Nanobody variants against a HicA family toxin

The target is a type II toxin-antitoxin system HicA family toxin: MTRLPFLSGKEIIKALEQIGYRKARQRGSHIRLQCPSRKSVTVPDYKMVGRGLLRKILRDAELTPDEFTKLL

The starting nanobody, numbered sequentially along its chain, is: QVQLVESGGGMVQPGGSLRLSCAASGFTFSDAIMSWVRRAPGKGPEWVSTIFRGKGHTNYADSVKGRFTISRDNAKNTLYLQMNSLKPEDTALYYCAALSSSLSEIHWGQGTQVTVSS

A model of the two together, with the target as the first chain:
Amino acid sequence: MTRLPFLSGKEIIKALEQIGYRKARQRGSHIRLQCPSRKSVTVPDYKMVGRGLLRKILRDAELTPDEFTKLL
Amino acid sequence: QVQLVESGGGMVQPGGSLRLSCAASGFTFSDAIMSWVRRAPGKGPEWVSTIFRGKGHTNYADSVKGRFTISRDNAKNTLYLQMNSLKPEDTALYYCAALSSSLSEIHWGQGTQVTVSS
């Protein structure tokens, strides 16, 4: 099981954009990403996003931790 | 040994069409997220399109939406990119890339050249 690093919201968004997610809107510190025909995800624009929240984001994006770390 | 071999590139006039293929071997193709990435002369890599595992979802860069169609044939271990309404700015070396939990790194092909000249 790949250990997920501590990342900023901006780093997470940049990684997800590599597989076609794009910013759709922002509500305060929360940025909604959309990908056609896939579940939208919300990423907070924090300097450090908790690993639990990151795992939820990855489940919704249908990425394994192993796949995600290769995008960083 | 993981191999990705692109083919189908060539020279076409603006408005023309090409179909790129990427033959894959050495890994479980259907488990991989597959992408097309292009590199124009003097430029860095530009993401073009992604198709997710299985017969999964597709997504496209804005510059190619409506003109390009990514697809996969998991029985033939082959990724495709149908490119229609080609423009001179589509001129680039086109690579396929594979991302999977079973691969230690992102694997890239050597690319196939697409040249659209007016």
């Amino acid at each position: 099981m790949t250990r997920l690093p501590f990342l900023s919201g901006k780093e997470i968004i940049k990684a997800l954009e590599q597989i076609g997610y794009r910013k759709a809107r922002q509500r305060g510190s929360h940025i909604r990403l959309q990908c056609p025909s896939r579940k939208s995800v919300t990423v907070p624009d924090y300097k450090m996003v908790g690993r639990g929240l990151l795992r939820k984001i990855l489940r919704d994006a249908e990425l394994t931790p192993d796949e995600f770390t290769k995008l960083l | 040994q993981v191999q990705l071999v692109e083919s189908g590139g060539g020279m076409v006039q603006p408005g023309g069409s090409l179909r790129l293929s990427c033959a894959a071997s050495g890994f479980t193709f259907s488990d991989a997220i597959m992408s097309w990435v292009r590199r124009a002369p003097g430029k860095g890599p530009e993401w073009v399109s992604t198709i997710f595992r299985g017969k999964g979802h597709t997504n496209y860069a804005d510059s190619v939406k409506g003109r390009f169609t990514i697809s996969r044939d998991n029985a033939k271990n082959t990724l495709y990119l149908q490119m229609n309404s080609l423009k001179p700015e589509d001129t680039a070396l086109y690579y396929c890339a594979a991302l999977s939990s079973s691969l230690s790194e992102i694997h890239w092909g050597q690319g196939t050249q697409v040249t659209v000249s007016s």

Every structure and every effect on binding described here is a computed prediction, not a measurement.

What happens when the starting nanobody, the first reference, takes His57 to Leu in CDR2 and Ser101 to Tyr in CDR3?

Prediction: The pair is expected to hurt binding and is set aside. In the reference, His57 hydrogen bonds to the backbone of target Ser37 and rests against Ser37 and Arg38, while binder Ser101 hydrogen bonds to target Thr64. Leucine's side chain cannot form such a bond, but the variant is not placed reliably, and neither mutation can be singled out.

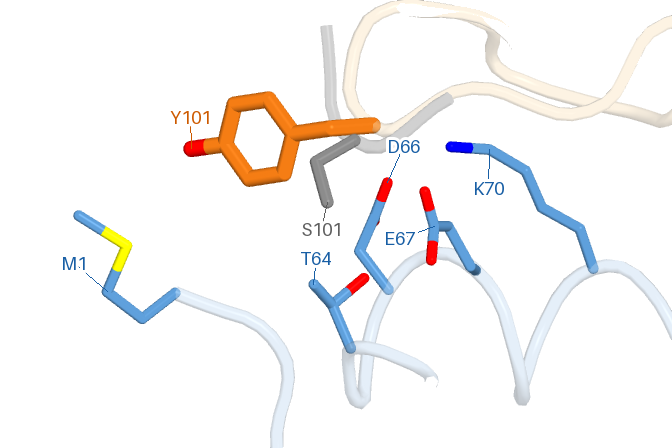
Ser101 to Tyr near target Thr64, Asp66, Glu67 and Lys70, with the old side chain gray, the new one orange and target residues blue. Only one of the repeated predictions is pictured each time, with dashes for its possible hydrogen bonds; the text goes by what most predictions agree on, which may be fewer bonds.

What does Leu99 to Arg in CDR3 do?

Prediction: This mutation is expected to hurt, so Leu99 stays. The leucine lies against target Glu67, Lys70 and Leu71. Where arginine would sit is uncertain, but a compact nonpolar side chain probably suits this patch better than a long charged one, despite the nearby glutamate.

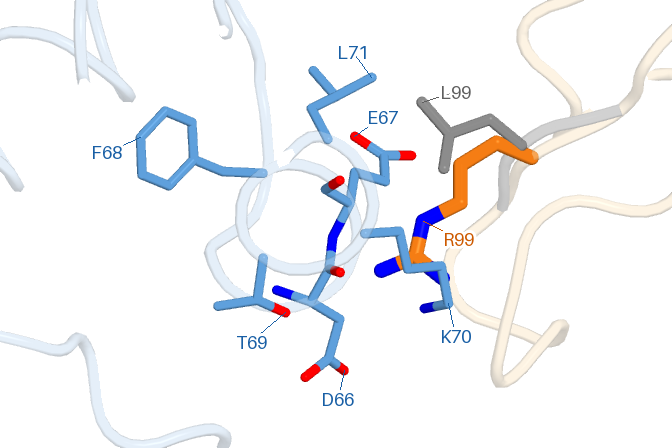
Leu99 to Arg, overlaid on the reference pose, near target Glu67, Lys70 and Leu71.

How does the nanobody fare with Ser35 to Phe in CDR1 and Phe52 to Trp in CDR2?

Prediction: Together they are expected to help, and this variant becomes the reference. Ser35 has no lasting contact, whereas Phe35 meets target Ile19. Trp52 keeps the old ring's contacts with target Ile19 and Arg38 and also reaches Tyr21 and Leu63. Covering more nonpolar surface may explain the gain, though the two mutations are not separated here. Nearby, binder Thr50 trades packing against target Ile19 for a hydrogen bond to its backbone, and target Ser37 loses binder His57 but bonds to the backbone of binder Thr58.

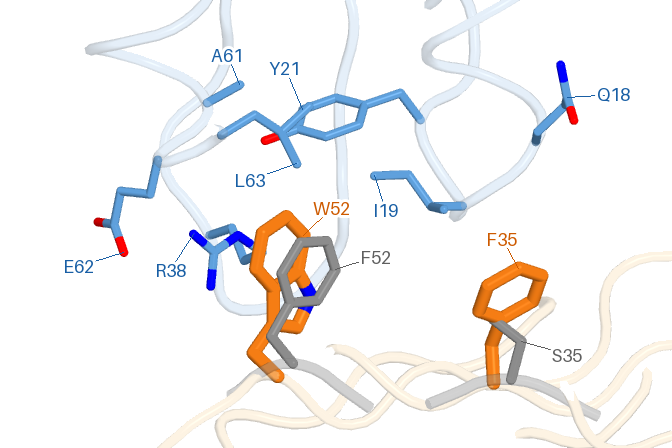
Phe52 to Trp and Ser35 to Phe among target Gln18, Ile19, Tyr21, Arg38 and Leu63.

What about Arg53 to Asn with Asn59 to Phe, both in CDR2?

Prediction: They are expected to hurt badly, and neither is kept. Arg53 forms a salt bridge with target Glu67 and a hydrogen bond to the backbone of Glu62, while binder Asn59 sits against target Cys35 and Pro36. No dependable arrangement emerges for the variant. A neutral asparagine cannot replace the salt bridge, though the bulk of Phe59 could also be responsible.

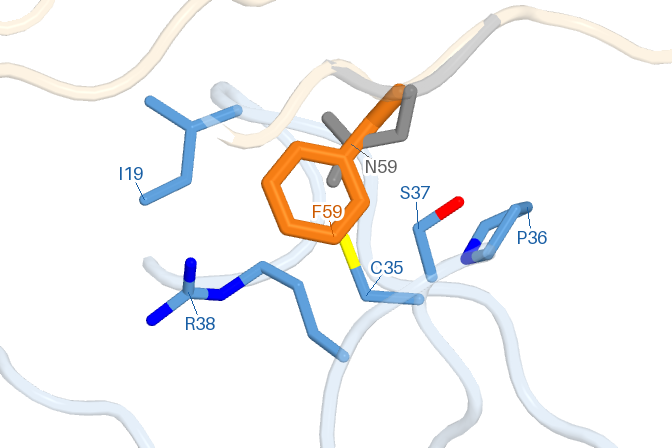
Asn59 to Phe, overlaid on the reference pose, beside target Cys35, Pro36 and Ser37.

What follows from Ser101 to Arg in CDR3?

Prediction: Binding is expected to stay about the same, and the reference keeps serine. The hydrogen bond to target Thr64 gives way to glancing contacts with Thr64, Asp66, Glu67 and Lys70, while binder framework Trp47 gains contact with target Arg22. The serine's bond therefore seems dispensable, or its loss is offset.

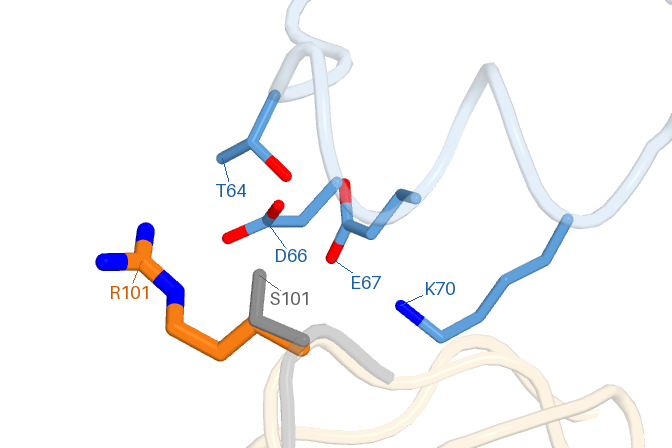
Ser101 to Arg beside target Thr64, Asp66, Glu67 and Lys70.

How does His57 to Ser in CDR2 compare?

Prediction: It is expected to help, and Ser57 is carried forward. In this reference the histidine only grazes target Ser37 and Arg38. Serine just brushes Arg38, and the backbone of binder Thr58 loses its hydrogen bond to target Ser37. These contacts do not explain the improvement.

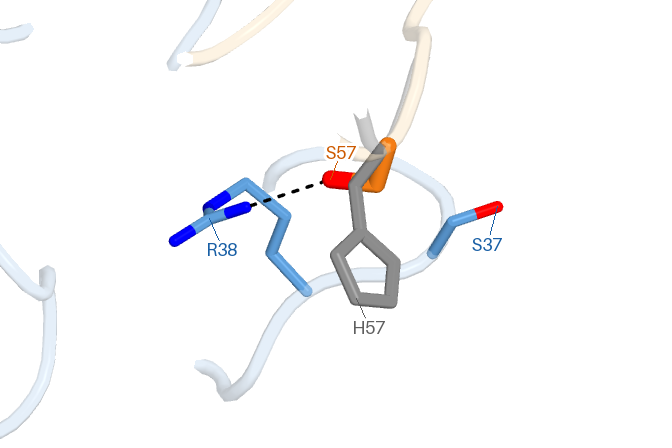
His57 to Ser next to target Ser37 and Arg38.

And Ser57 to Glu, at the same position?

Prediction: Glutamate is expected to help, and it joins the reference. Where serine scarcely reaches target Arg38, Glu57 forms a salt bridge with it. The likely reason for the gain is that glutamate has both the length and the negative charge to pair with this loop arginine.

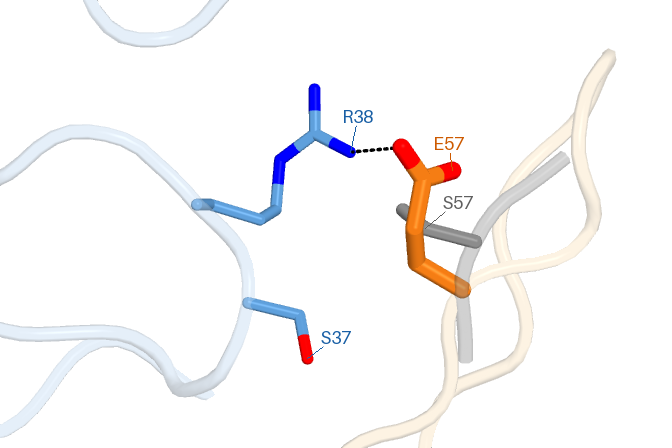
Ser57 to Glu alongside target Ser37 and Arg38.

What comes of Asn59 to Ile in CDR2 with Leu103 to Trp in CDR3?

Prediction: This combination is expected to hurt greatly and is dropped. Asn59 lies against target Cys35 and Pro36 and hydrogen bonds to the Pro36 backbone, while the backbone of binder Leu103 bonds to target Lys70. Isoleucine lacks asparagine's polar amide, and tryptophan might displace CDR3, but both ideas are tentative because the variant's position on the target is unresolved.

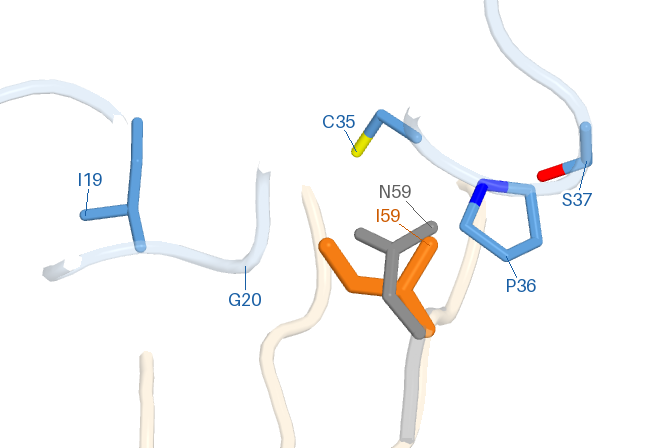
Asn59 to Ile near target Gly20, Cys35, Pro36 and Ser37.

What if Glu57 to Leu in CDR2 accompanies Ile106 to Leu in CDR3?

Prediction: The two are expected to hurt severely, so the reference stands. Leu57 touches target Ser37 in place of the salt bridge with Arg38. Binder Ile106 contacts target Lys70 and Leu71, but Leu106 reaches only the latter. Binder Asn59 also loses its hydrogen bond to target Pro36. The missing charge pair is a plausible cause, though not an isolated one.

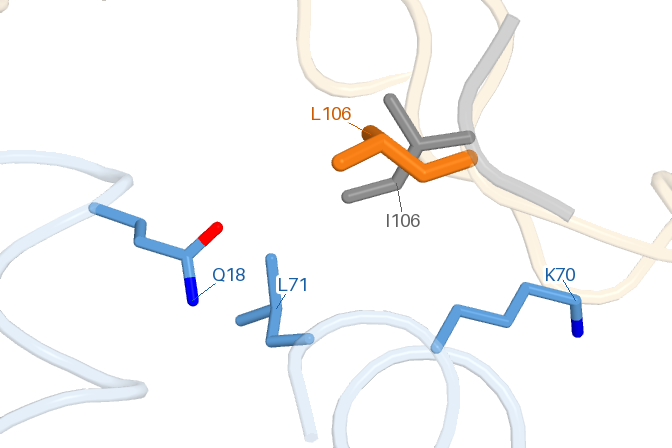
Ile106 to Leu beside target Gln18, Lys70 and Leu71.

How do Trp52 to Glu in CDR2 and Glu105 to Trp in CDR3 work out?

Prediction: They are expected to hurt a great deal and are not adopted. Trp52 nestles among target Ile19, Tyr21, Arg38 and Leu63, whereas binder Glu105 only skims target Lys70. The variant yields no trustworthy complex. Putting a charge in place of a broad ring at a largely nonpolar site is probably costly, although Trp105 may contribute.

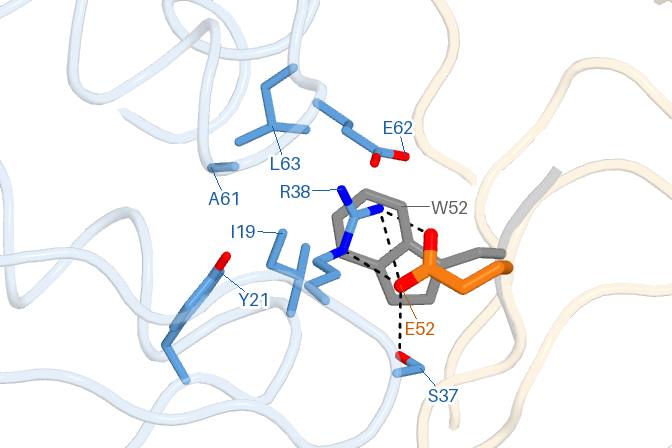
Trp52 to Glu among target Ile19, Tyr21, Arg38 and Leu63.

What is the effect of Arg53 to Asn in CDR2 with Ser101 to Asn in CDR3?

Prediction: This pair is expected to hurt substantially, leaving the reference unchanged. Arginine's links to target Glu62 and Glu67 disappear, and Asn53 finds no stable partner. Binder Asn101 retains a hydrogen bond to target Thr64 and adds packing against Thr64 and Glu67, while binder Trp47 gains contact with target Gln18. Since the lost contacts belong to position 53, it is the likelier source of the damage.

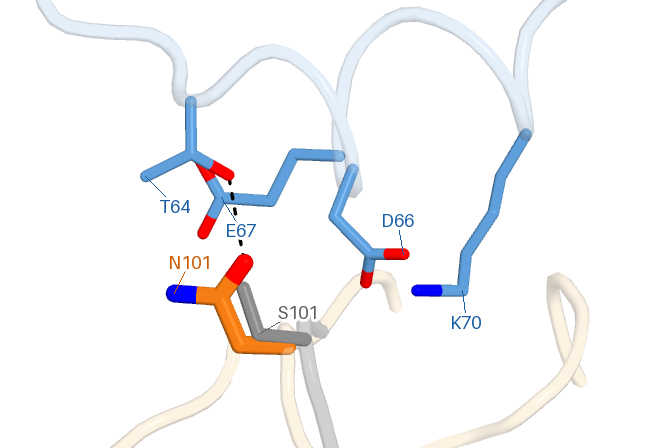
Ser101 to Asn near target Thr64, Asp66, Glu67 and Lys70.

What does Phe35 to Ser in CDR1 do?

Prediction: The reversal is expected to hurt sharply, and the reference keeps Phe35. The ring's contact with target Ile19 is replaced by a faint touch on Gln18, and binder Asn59 loses its hydrogen bond to the backbone of target Pro36. In this setting, the ring appears to steady the interface beyond its own contact.

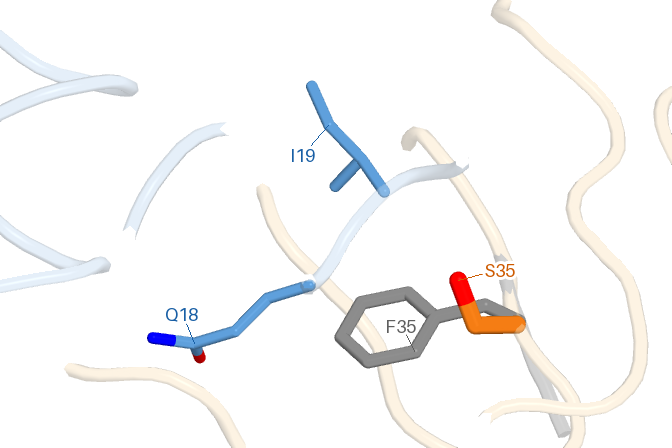
Phe35 to Ser beside target Gln18 and Ile19.

What about Phe35 to Ser together with Ile106 to Arg in CDR3?

Prediction: This combination is expected to help and becomes the reference. Ser35 again gives up the ring's packing, only brushing target Gln18 and Ile19. Ile106 lies against target Lys70 and Leu71; Arg106 keeps the Leu71 contact and adds a hydrogen bond to target Gln18. Because Ser35 alone is unfavorable, the credit goes to Arg106. Its hydrocarbon stem probably serves for packing while its polar tip reaches a new partner.

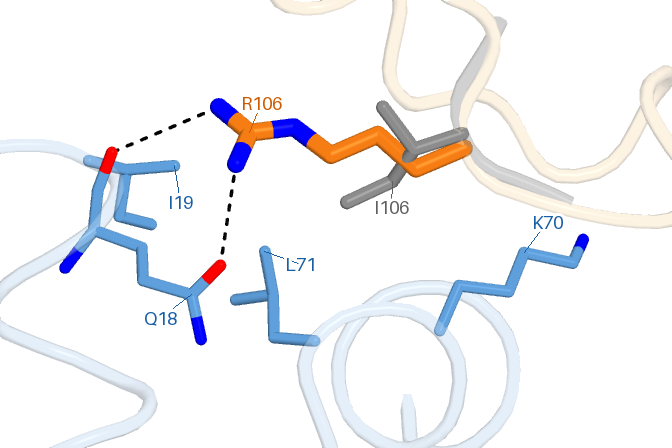
Ile106 to Arg among target Gln18, Ile19, Lys70 and Leu71.

How does the nanobody respond to Arg53 to Tyr and Thr58 to Ile, both in CDR2?

Prediction: These mutations are expected to hurt heavily and are discarded. Arg53 holds target Glu67 and the backbone of Glu62, while binder Thr58 hardly meets target Pro36. The variant cannot be positioned with confidence. Tyrosine cannot supply the salt bridge, which fits the other Arg53 replacements, but Ile58 may share the blame.

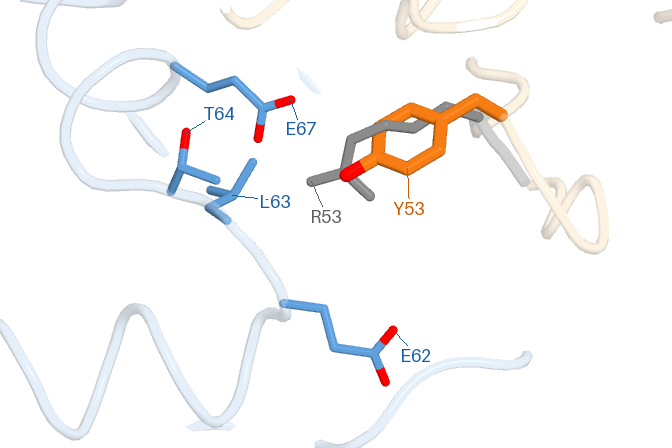
Arg53 to Tyr, overlaid on the reference pose, near target Glu62, Leu63, Thr64 and Glu67.

What happens with Glu57 to Phe in CDR2 and Arg106 to Ile in CDR3?

Prediction: Together they are expected to hurt greatly, so neither stays. They remove the side chains that form the salt bridge with target Arg38 and the hydrogen bond to target Gln18. Either loss could matter, and the modelled complex is too uncertain to show what the replacements touch.

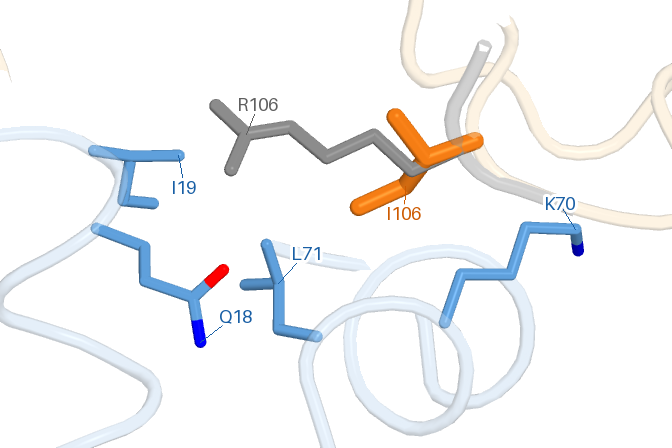
Arg106 to Ile near target Gln18, Ile19, Lys70 and Leu71.

How does Ser100 to Thr in CDR3 fare?

Prediction: Threonine is expected to hurt, and Ser100 remains. The serine's backbone hydrogen bonds to target Lys70, whereas Thr100 makes only marginal contact with target Glu67 and Lys70. A branch so close to the main chain may shift the loop enough to break that bond.

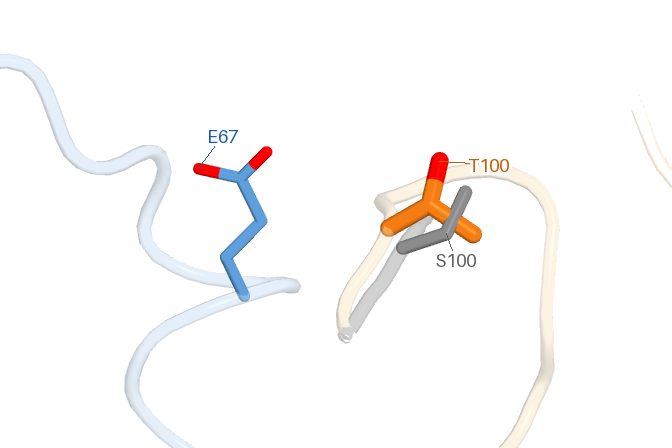
Ser100 to Thr next to target Glu67.

The best design overall carries Phe52 to Trp, His57 to Glu and Ile106 to Arg, with position 35 back at serine. It is predicted to bind far better than the start, with a confidently modelled interface, and its sequence is: QVQLVESGGGMVQPGGSLRLSCAASGFTFSDAIMSWVRRAPGKGPEWVSTIWRGKGETNYADSVKGRFTISRDNAKNTLYLQMNSLKPEDTALYYCAALSSSLSERHWGQGTQVTVSS

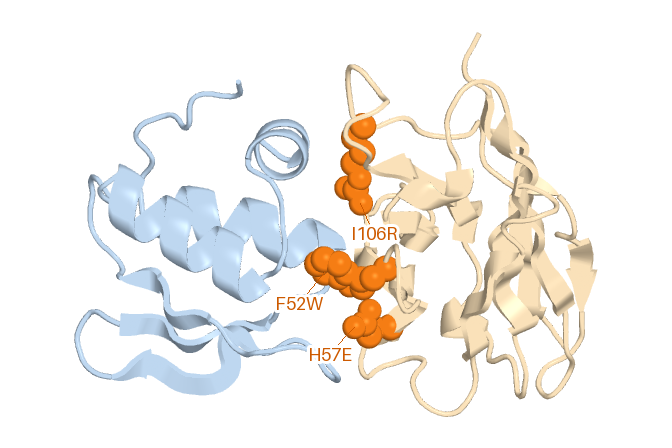
The whole final complex, with the target pale blue, the binder pale orange and side chains that differ from the start as orange spheres.

What does this target want from a binder?

In CDR2, the predictions favor a large aromatic flanked by complementary charges. Binder Trp52 covers target Ile19, Tyr21, Arg38 and Leu63, binder Arg53 engages target Glu67 and the Glu62 backbone, and binder Glu57 pairs with target Arg38. The binder's small polar Thr50 and Asn59 bond to the target backbone at Ile19 and Pro36, while framework Trp47 lies across target Gln18, Ile19, Gly20 and Arg22.

In CDR3, they favor nonpolar Leu99 against the target helix bearing Glu67, Lys70 and Leu71, a loop shape that lets the backbones of binder Ser100 and Leu103 bond to target Lys70, and a long hydrogen bond donor, Arg106, reaching target Gln18. Binder position 101 tolerates arginine as well as serine.

The predictions disfavor arginine at binder position 99, threonine at 100, and giving up Phe35 while 106 is still isoleucine. They also argue against replacing Arg53 or Asn59, charging position 52 or making position 57 hydrophobic, although that evidence comes only from paired mutations.